# Nanobody variants against a Sedimenticola TlpA family reductase

The target is a TlpA family protein disulfide reductase from Sedimenticola.

Target sequence: MRRWLWSWLLPLLLLTACDSAQAPLTIGQPVPAVQLERFAGGQLQFPDAYQGRVVLIHFWADWCALCRDELQESEPLHRRYHDQGLAVLAINMQQSRDTVADYLSRLAISYPVLLDGEGEMAQRYGVSALPLVYLLDRQGRLHTRMLGGASATQLEQIVKQLL

Starting nanobody (VHH): QVQLVESGGGMVQPGGSLRLSCAASGFTFKDYLMSWVRRAPGKGPEWVSTIFPKADATSYADSVKGRFTISRDNAKNTLYLQMNSLKPEDTALYYCATTKPHSDNAWEHWGQGTQVTVSS

Backbone model:
Amino acid sequence: MRRWLWSWLLPLLLLTACDSAQAPLTIGQPVPAVQLERFAGGQLQFPDAYQGRVVLIHFWADWCALCRDELQESEPLHRRYHDQGLAVLAINMQQSRDTVADYLSRLAISYPVLLDGEGEMAQRYGVSALPLVYLLDRQGRLHTRMLGGASATQLEQIVKQLL
Amino acid sequence: QVQLVESGGGMVQPGGSLRLSCAASGFTFKDYLMSWVRRAPGKGPEWVSTIFPKADATSYADSVKGRFTISRDNAKNTLYLQMNSLKPEDTALYYCATTKPHSDNAWEHWGQGTQVTVSS
């Protein structure tokens, strides 16, 4: 009689393990807090370091063919809107500092580059494909998610609504 | 001490030209991005142009593209802005500004500015 009770617990434990898989972030909810390393040096608590700002996040890696042009096209947005409360960020997906440095040496962007070296942000933010763009409102809530590319015109229109 | 000193401003008629200079000292000029920013009367700062140290890449605000050319001479620690086809709307106090690439700050250091006045 004890052998039948243990058989039902094993399937439930497997189902609970499957239920722990990370889902994409929910539009309108606060994003999870994570610690990130700055490419320029030091660490920060995200999103708290950018509290009160609209945040435009580019998730990228050097193997992402479309990422280069999207990163470059955000430089004018950074220059135009930074003093109005926009923070533009490039977050590298789990590549070495040397790989990031080599890539940035051939790119004309000035906005912050952050490193997700241990993959905490990728896991908690549901980053599974690139290019990926997140826009956060001034309260650190996810407003917009764009997978597979975003035009600078689309981004500027949304940024202007959120500023 | 970081110092940025702008010069070359003045009064000019519409359609005229001016060349601004910014003399830099107190930091490793060649490692910094350099920008021109302007402040028109009664307005906040408006980004004009940026030049990158190693890529020699330049960028411009839409309002000045094709008329203004940013350049730098790293041997002389000097930033330049060639302004052609000047319009009354270009009337402003022009500052040079700098920061390290990938900093959280858009601007770390500013000059005192040089006045450009375009009037008939």

All structures and binding effects described here are computed, not measured.

## CDR3 and neighbouring CDR1

The first mutant, H102Y, replaces a CDR3 histidine that rests against target Phe39, Leu104, Ile109 and Val113 and hydrogen-bonds to the backbones of Ser110 and Tyr111. Predicted affinity rises sharply, and the swap is kept. Tyrosine retains all these contacts except the Tyr111 bond, so its larger ring probably fills the hydrophobic patch better.

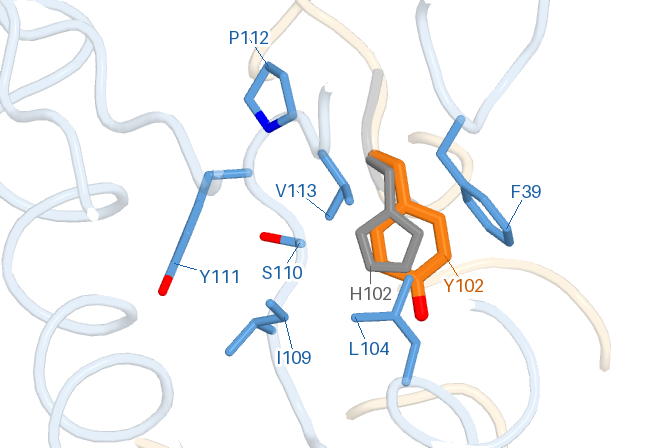
H102Y beside target Phe39, Leu104, Ile109 and Val113, with the old side chain gray, the new one orange and target residues blue. In every panel, a dashed line is a polar contact in that particular model; some don't hold up in repeat predictions, and the text doesn't count them.

D104N alters the aspartate that forms a salt bridge with target Arg38 and hydrogen bonds with Tyr50 and His82. The modelled interaction gets much weaker. No reliable pose emerges, and since asparagine is nearly the same shape, the missing charge is the likely cause.

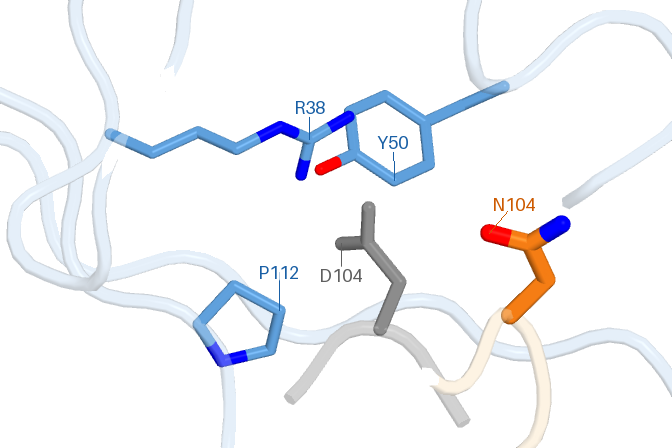
D104N overlaid on the earlier pose, near target Arg38, Tyr50 and Pro112.

P101Y+A106E changes a proline that grazes target Ile109 and Ser110, and an alanine that touches target His82 and bonds through its backbone to Arg79. The pair scores far below the best design so far. Binder Tyr101 only brushes the target and Glu106 holds no stable contact. Losing the alanine's contacts may matter, but neither swap is tested alone.

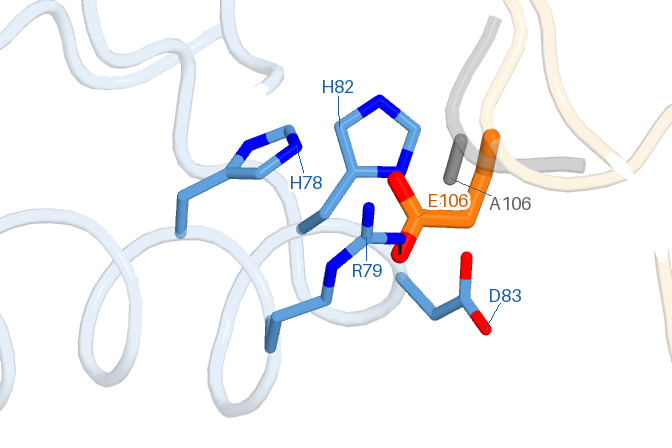
A106E with target His78, Arg79, His82 and Asp83.

S35D+S103G replaces a CDR1 serine just within reach of target Arg79 and a CDR3 serine that skims target Ser110 and Pro112. Predicted affinity is essentially unchanged, and the pair is not kept. Target Arg79 gains a salt bridge with binder Asp35 and a hydrogen bond with binder Thr50, while binder Trp107 moves from it to target Asp83. These changes may cancel out.

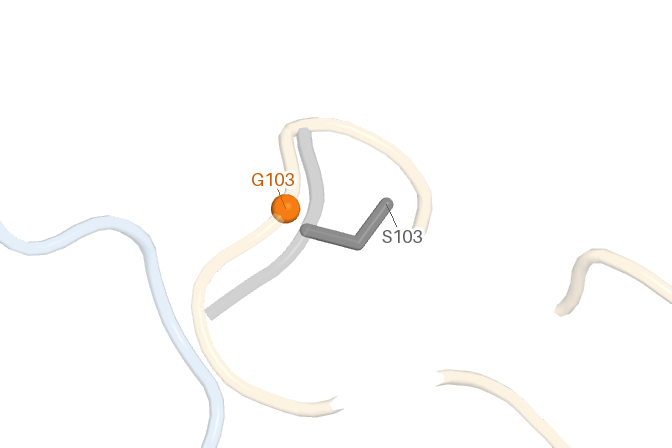
S103G, with no target residue near enough to be drawn.

W107E puts glutamate in place of the CDR3 tryptophan lying against target Arg79. This is predicted to diminish binding greatly. The glutamate finds no lasting partner, the pose shifts, and the loop's backbone bonds to target Arg79 and His82 disappear. The broad ring seems to brace the loop in a way that a complementary charge cannot.

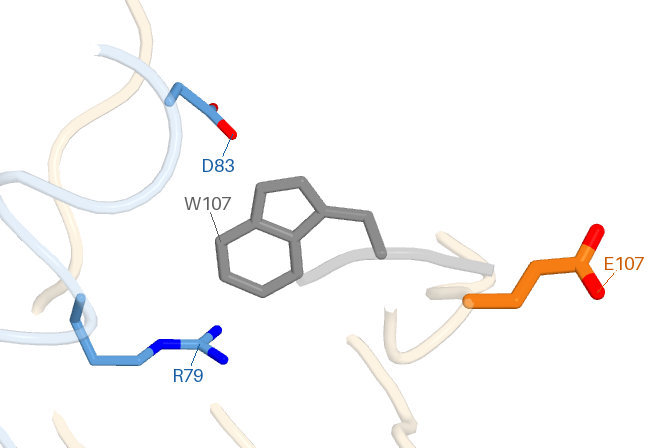
W107E with target Arg79 and Asp83.

A106W enlarges the alanine that contacts target Arg79 and His82. Predicted affinity falls steeply. The new ring touches target His78, Arg79 and His82, but the backbone bonds from binder positions 104 and 106 are lost, suggesting that its bulk displaces the loop.

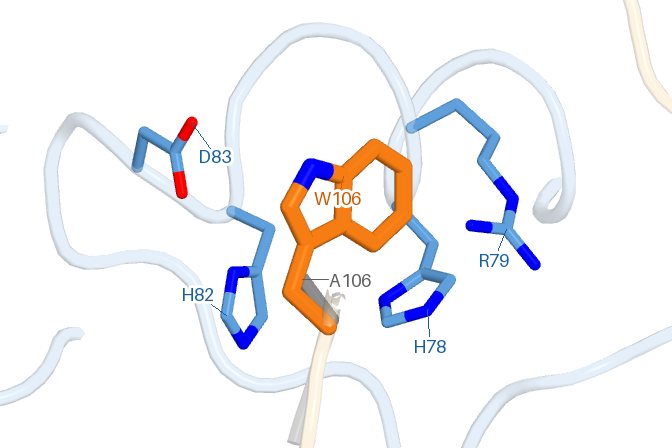
A106W with target His78, Arg79, His82 and Asp83.

In CDR1, L33W replaces a leucine that leans on target Ser110. The mutant scores far below the best design so far. It has no dependable pose, perhaps because tryptophan is too large for the space.

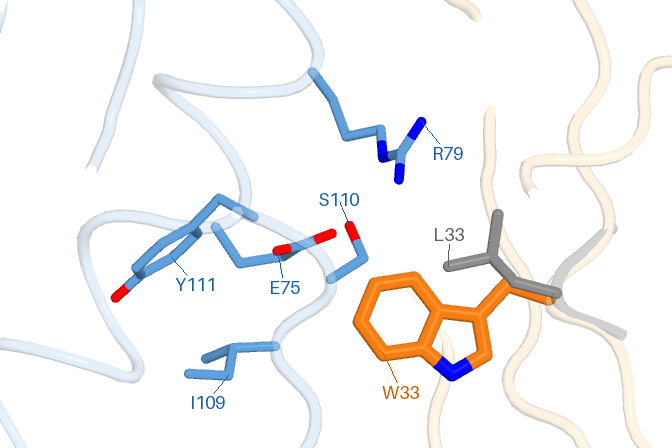
L33W overlaid on the earlier pose, near target Glu75, Arg79, Ile109 and Ser110.

Y102N exchanges the tyrosine on target Phe39, Leu104, Ile109 and Val113 for asparagine. The modelled interaction becomes far weaker. The binder cannot be placed with confidence, and a small polar amide is probably a poor cover for this nonpolar patch.

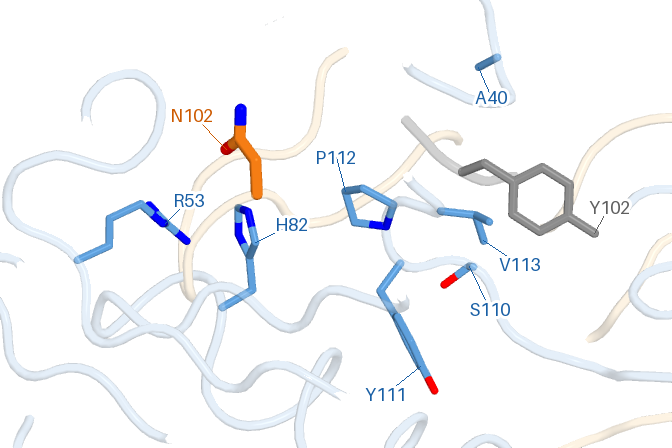
Y102N overlaid on the earlier pose, near target Ser110, Tyr111, Pro112 and Val113.

P101D+A106Q replaces the proline near target Ile109 and Ser110 and the alanine at target Arg79 and His82. Together they are predicted to diminish binding severely. With no trustworthy pose, contacts cannot show which swap is responsible.

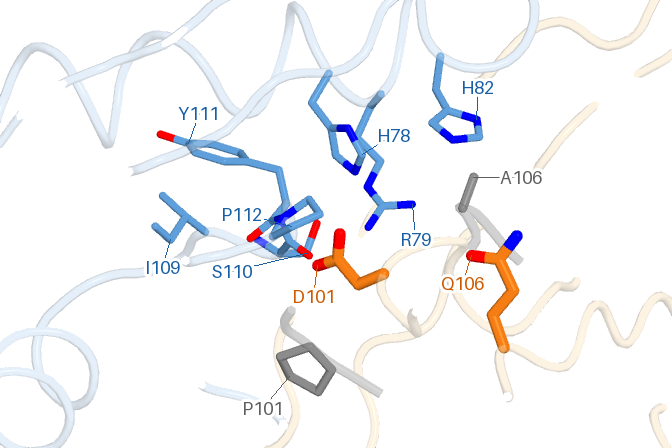
P101D+A106Q overlaid on the earlier pose, near target Arg79, His82, Ile109 and Ser110.

A106D changes only that alanine, next to target Arg79 and His82. Predicted affinity falls a long way. The aspartate forms a salt bridge with Arg79, yet the same backbone bonds vanish as with A106W. The loop's seating apparently matters more than an added charge pair.

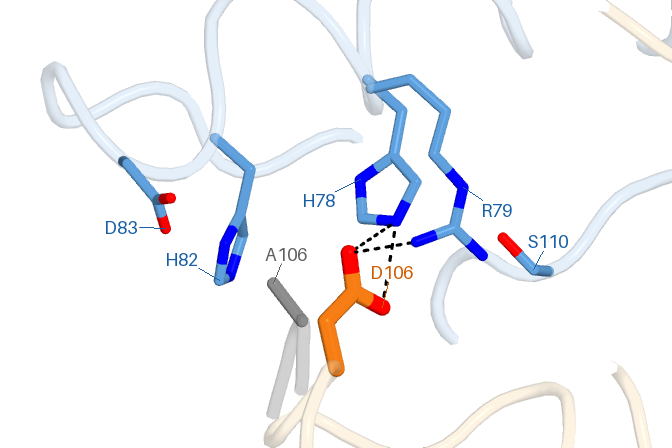
A106D with target His78, Arg79, His82 and Asp83.

## The CDR2 side

F52E replaces a phenylalanine nestled against target Glu75, Ala108, Ile109 and Ser110. The modelled interaction gets much weaker. The binder adopts a different pose, with its Glu52 beside target Arg38, Tyr50 and Pro112. Repulsion from target Glu75 may make the original site unsuitable for an acid.

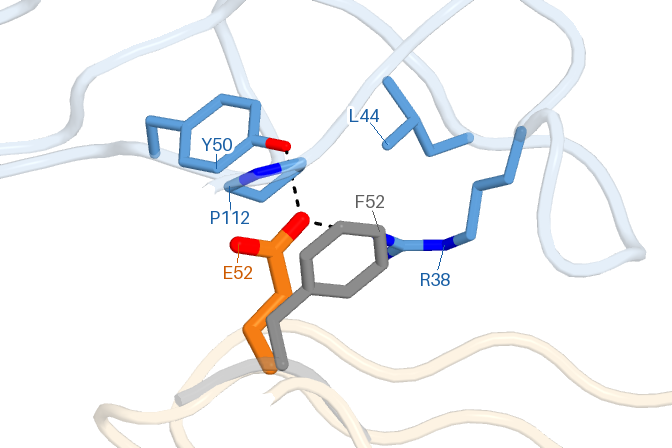
F52E with target Arg38, Tyr50 and Pro112, the old binder overlaid on the new pose.

F52N puts a neutral amide in place of the same ring, between target Glu75 and Ala108 to Ser110. It is predicted to boost binding greatly and joins H102Y in the best design so far. In a shifted pose, the asparagine hydrogen-bonds to the backbone of target Ser105 and touches Leu107 and Ala108. Binder Leu33, Lys54 and Ala57 gain contacts along this stretch too. The closer fit plausibly outweighs the loss of CDR3's backbone bonds to target Arg79 and His82.

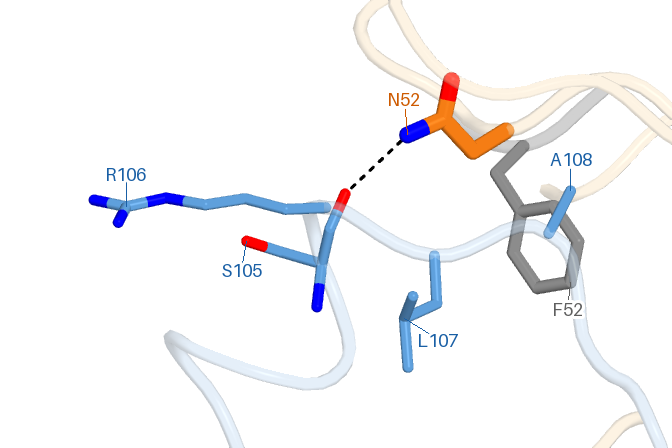
F52N with target Ser105, Arg106, Leu107 and Ala108, the old binder overlaid on the new pose.

S59Y replaces a serine that sits against target Glu75. The result scores far below the best design so far. Tyrosine bonds to target Gln72 and reaches Ala108, but binder Asn52 leaves target Leu107 and binder Lys54 releases target Ser105. The ring may pry CDR2 from its seat.

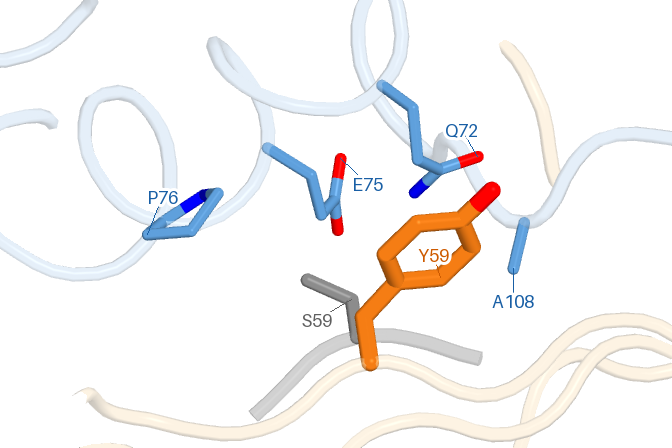
S59Y with target Gln72, Glu75, Pro76 and Ala108.

## Around the target loop from Leu107 to Pro112

D104W replaces the binder aspartate paired with target Arg38 and Tyr50. Predicted affinity falls heavily. The pose shifts, and tryptophan spreads over target Tyr50, Arg53, His82, Ala87 and Pro112. As with D104N, losing the salt bridge is the likely cost.

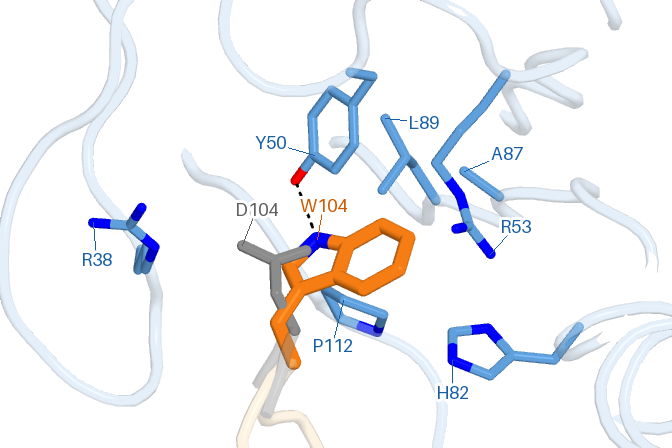
D104W with target Arg38, Tyr50, Arg53, His82 and Pro112.

D56S+Y102V alters a CDR2 aspartate at the fringe of target Ser105 and Arg106, along with the tyrosine on the target's hydrophobic patch. The modelled interaction is far weaker. No convincing pose is found. Removal of the ring would fit the Y102N result, though the swaps are not separated here.

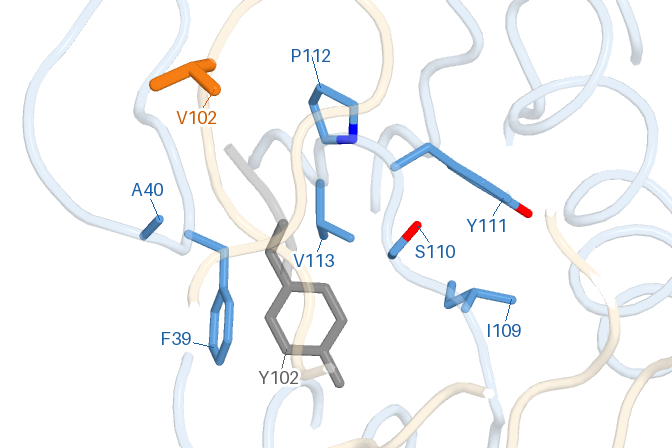
Y102V overlaid on the earlier pose, near target Phe39, Ile109 and Val113.

P101K+A106P replaces a proline that now rests on target Ser110 and an alanine that no longer has a stable target contact. Predicted affinity rises, and both swaps are carried forward. Binder Lys101 only grazes target Ala40 and Ser110, and binder Pro106 skims target His78 and His82, but binder Thr99 gains a hydrogen bond to target Arg79. The benefit may come from loop shape, and neither swap can be credited alone.

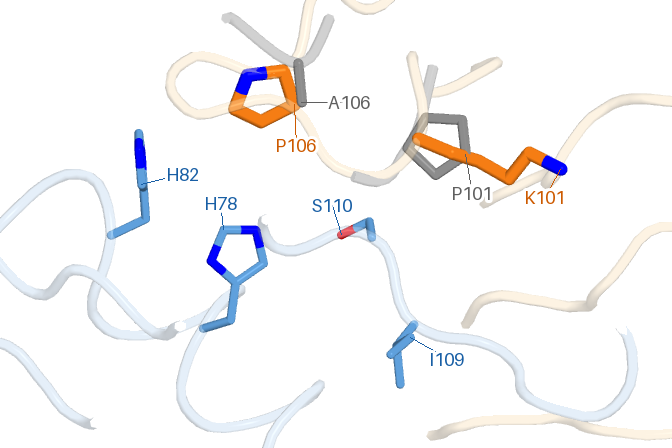
P101K+A106P with target His78, His82, Ile109 and Ser110.

L33Y changes the CDR1 leucine now touching target Ala108 and Ser110. It is predicted to diminish binding sharply. Tyrosine adds a bond to the backbone of target Ile109 and CDR3 gains some contacts, but binder Ser59 loses target Glu75 and binder Thr99 loses target Arg79. As with L33W, a large ring here may disturb the surrounding fit.

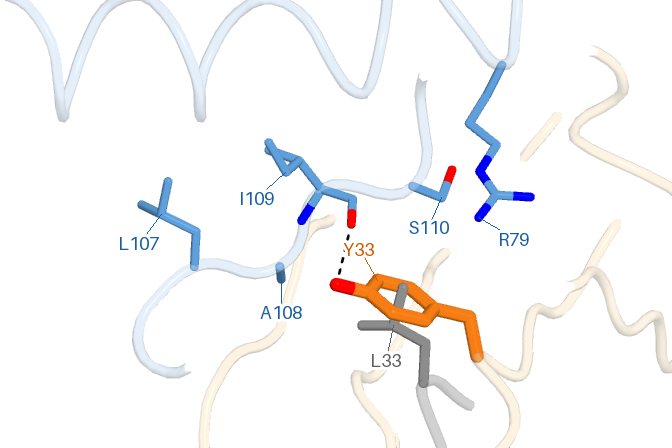
L33Y with target Arg79, Ala108, Ile109 and Ser110.

## The whole interface

The best design overall carries F52N+P101K+H102Y+A106P. It scores far above the start, and its interface is predicted with confidence.

Final sequence: QVQLVESGGGMVQPGGSLRLSCAASGFTFKDYLMSWVRRAPGKGPEWVSTINPKADATSYADSVKGRFTISRDNAKNTLYLQMNSLKPEDTALYYCATTKKYSDNPWEHWGQGTQVTVSS

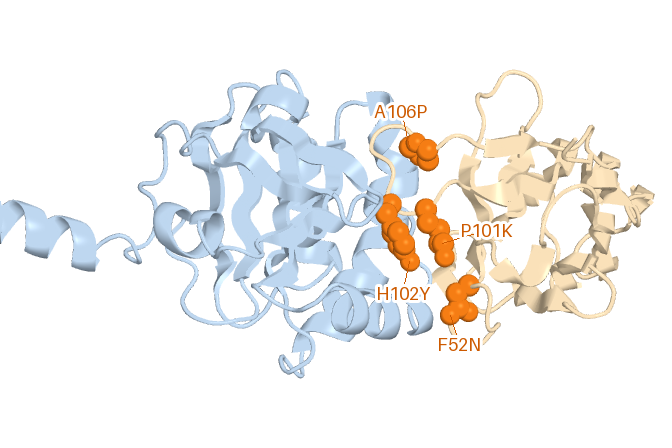
The final complex, with the target pale blue, the binder pale orange and side chains that differ from the start as orange spheres.

The predictions favor two anchors in CDR3: an aromatic ring at 102, with tyrosine the best tried, on target Phe39, Leu104, Ile109 and Val113, and aspartate at 104 facing target Arg38 and Tyr50. They also prefer tryptophan to glutamate at binder position 107, and favor Lys101 and Pro106 as a pair.

In CDR2, they favor a neutral asparagine at 52, which joins binder Lys54 and Ala57 along target Ser105 to Ala108. Target Arg79 is another hub in the final model, surrounded by binder Ser35, Trp47, Thr50, Thr99 and Glu108.

The predictions disfavor large rings at binder positions 33, 59 and 106, acids at 52 and 106, small side chains at 102, and loss of the charge at 104. An extra salt bridge or hydrogen bond often brings no predicted gain when it comes at the expense of neighbouring contacts.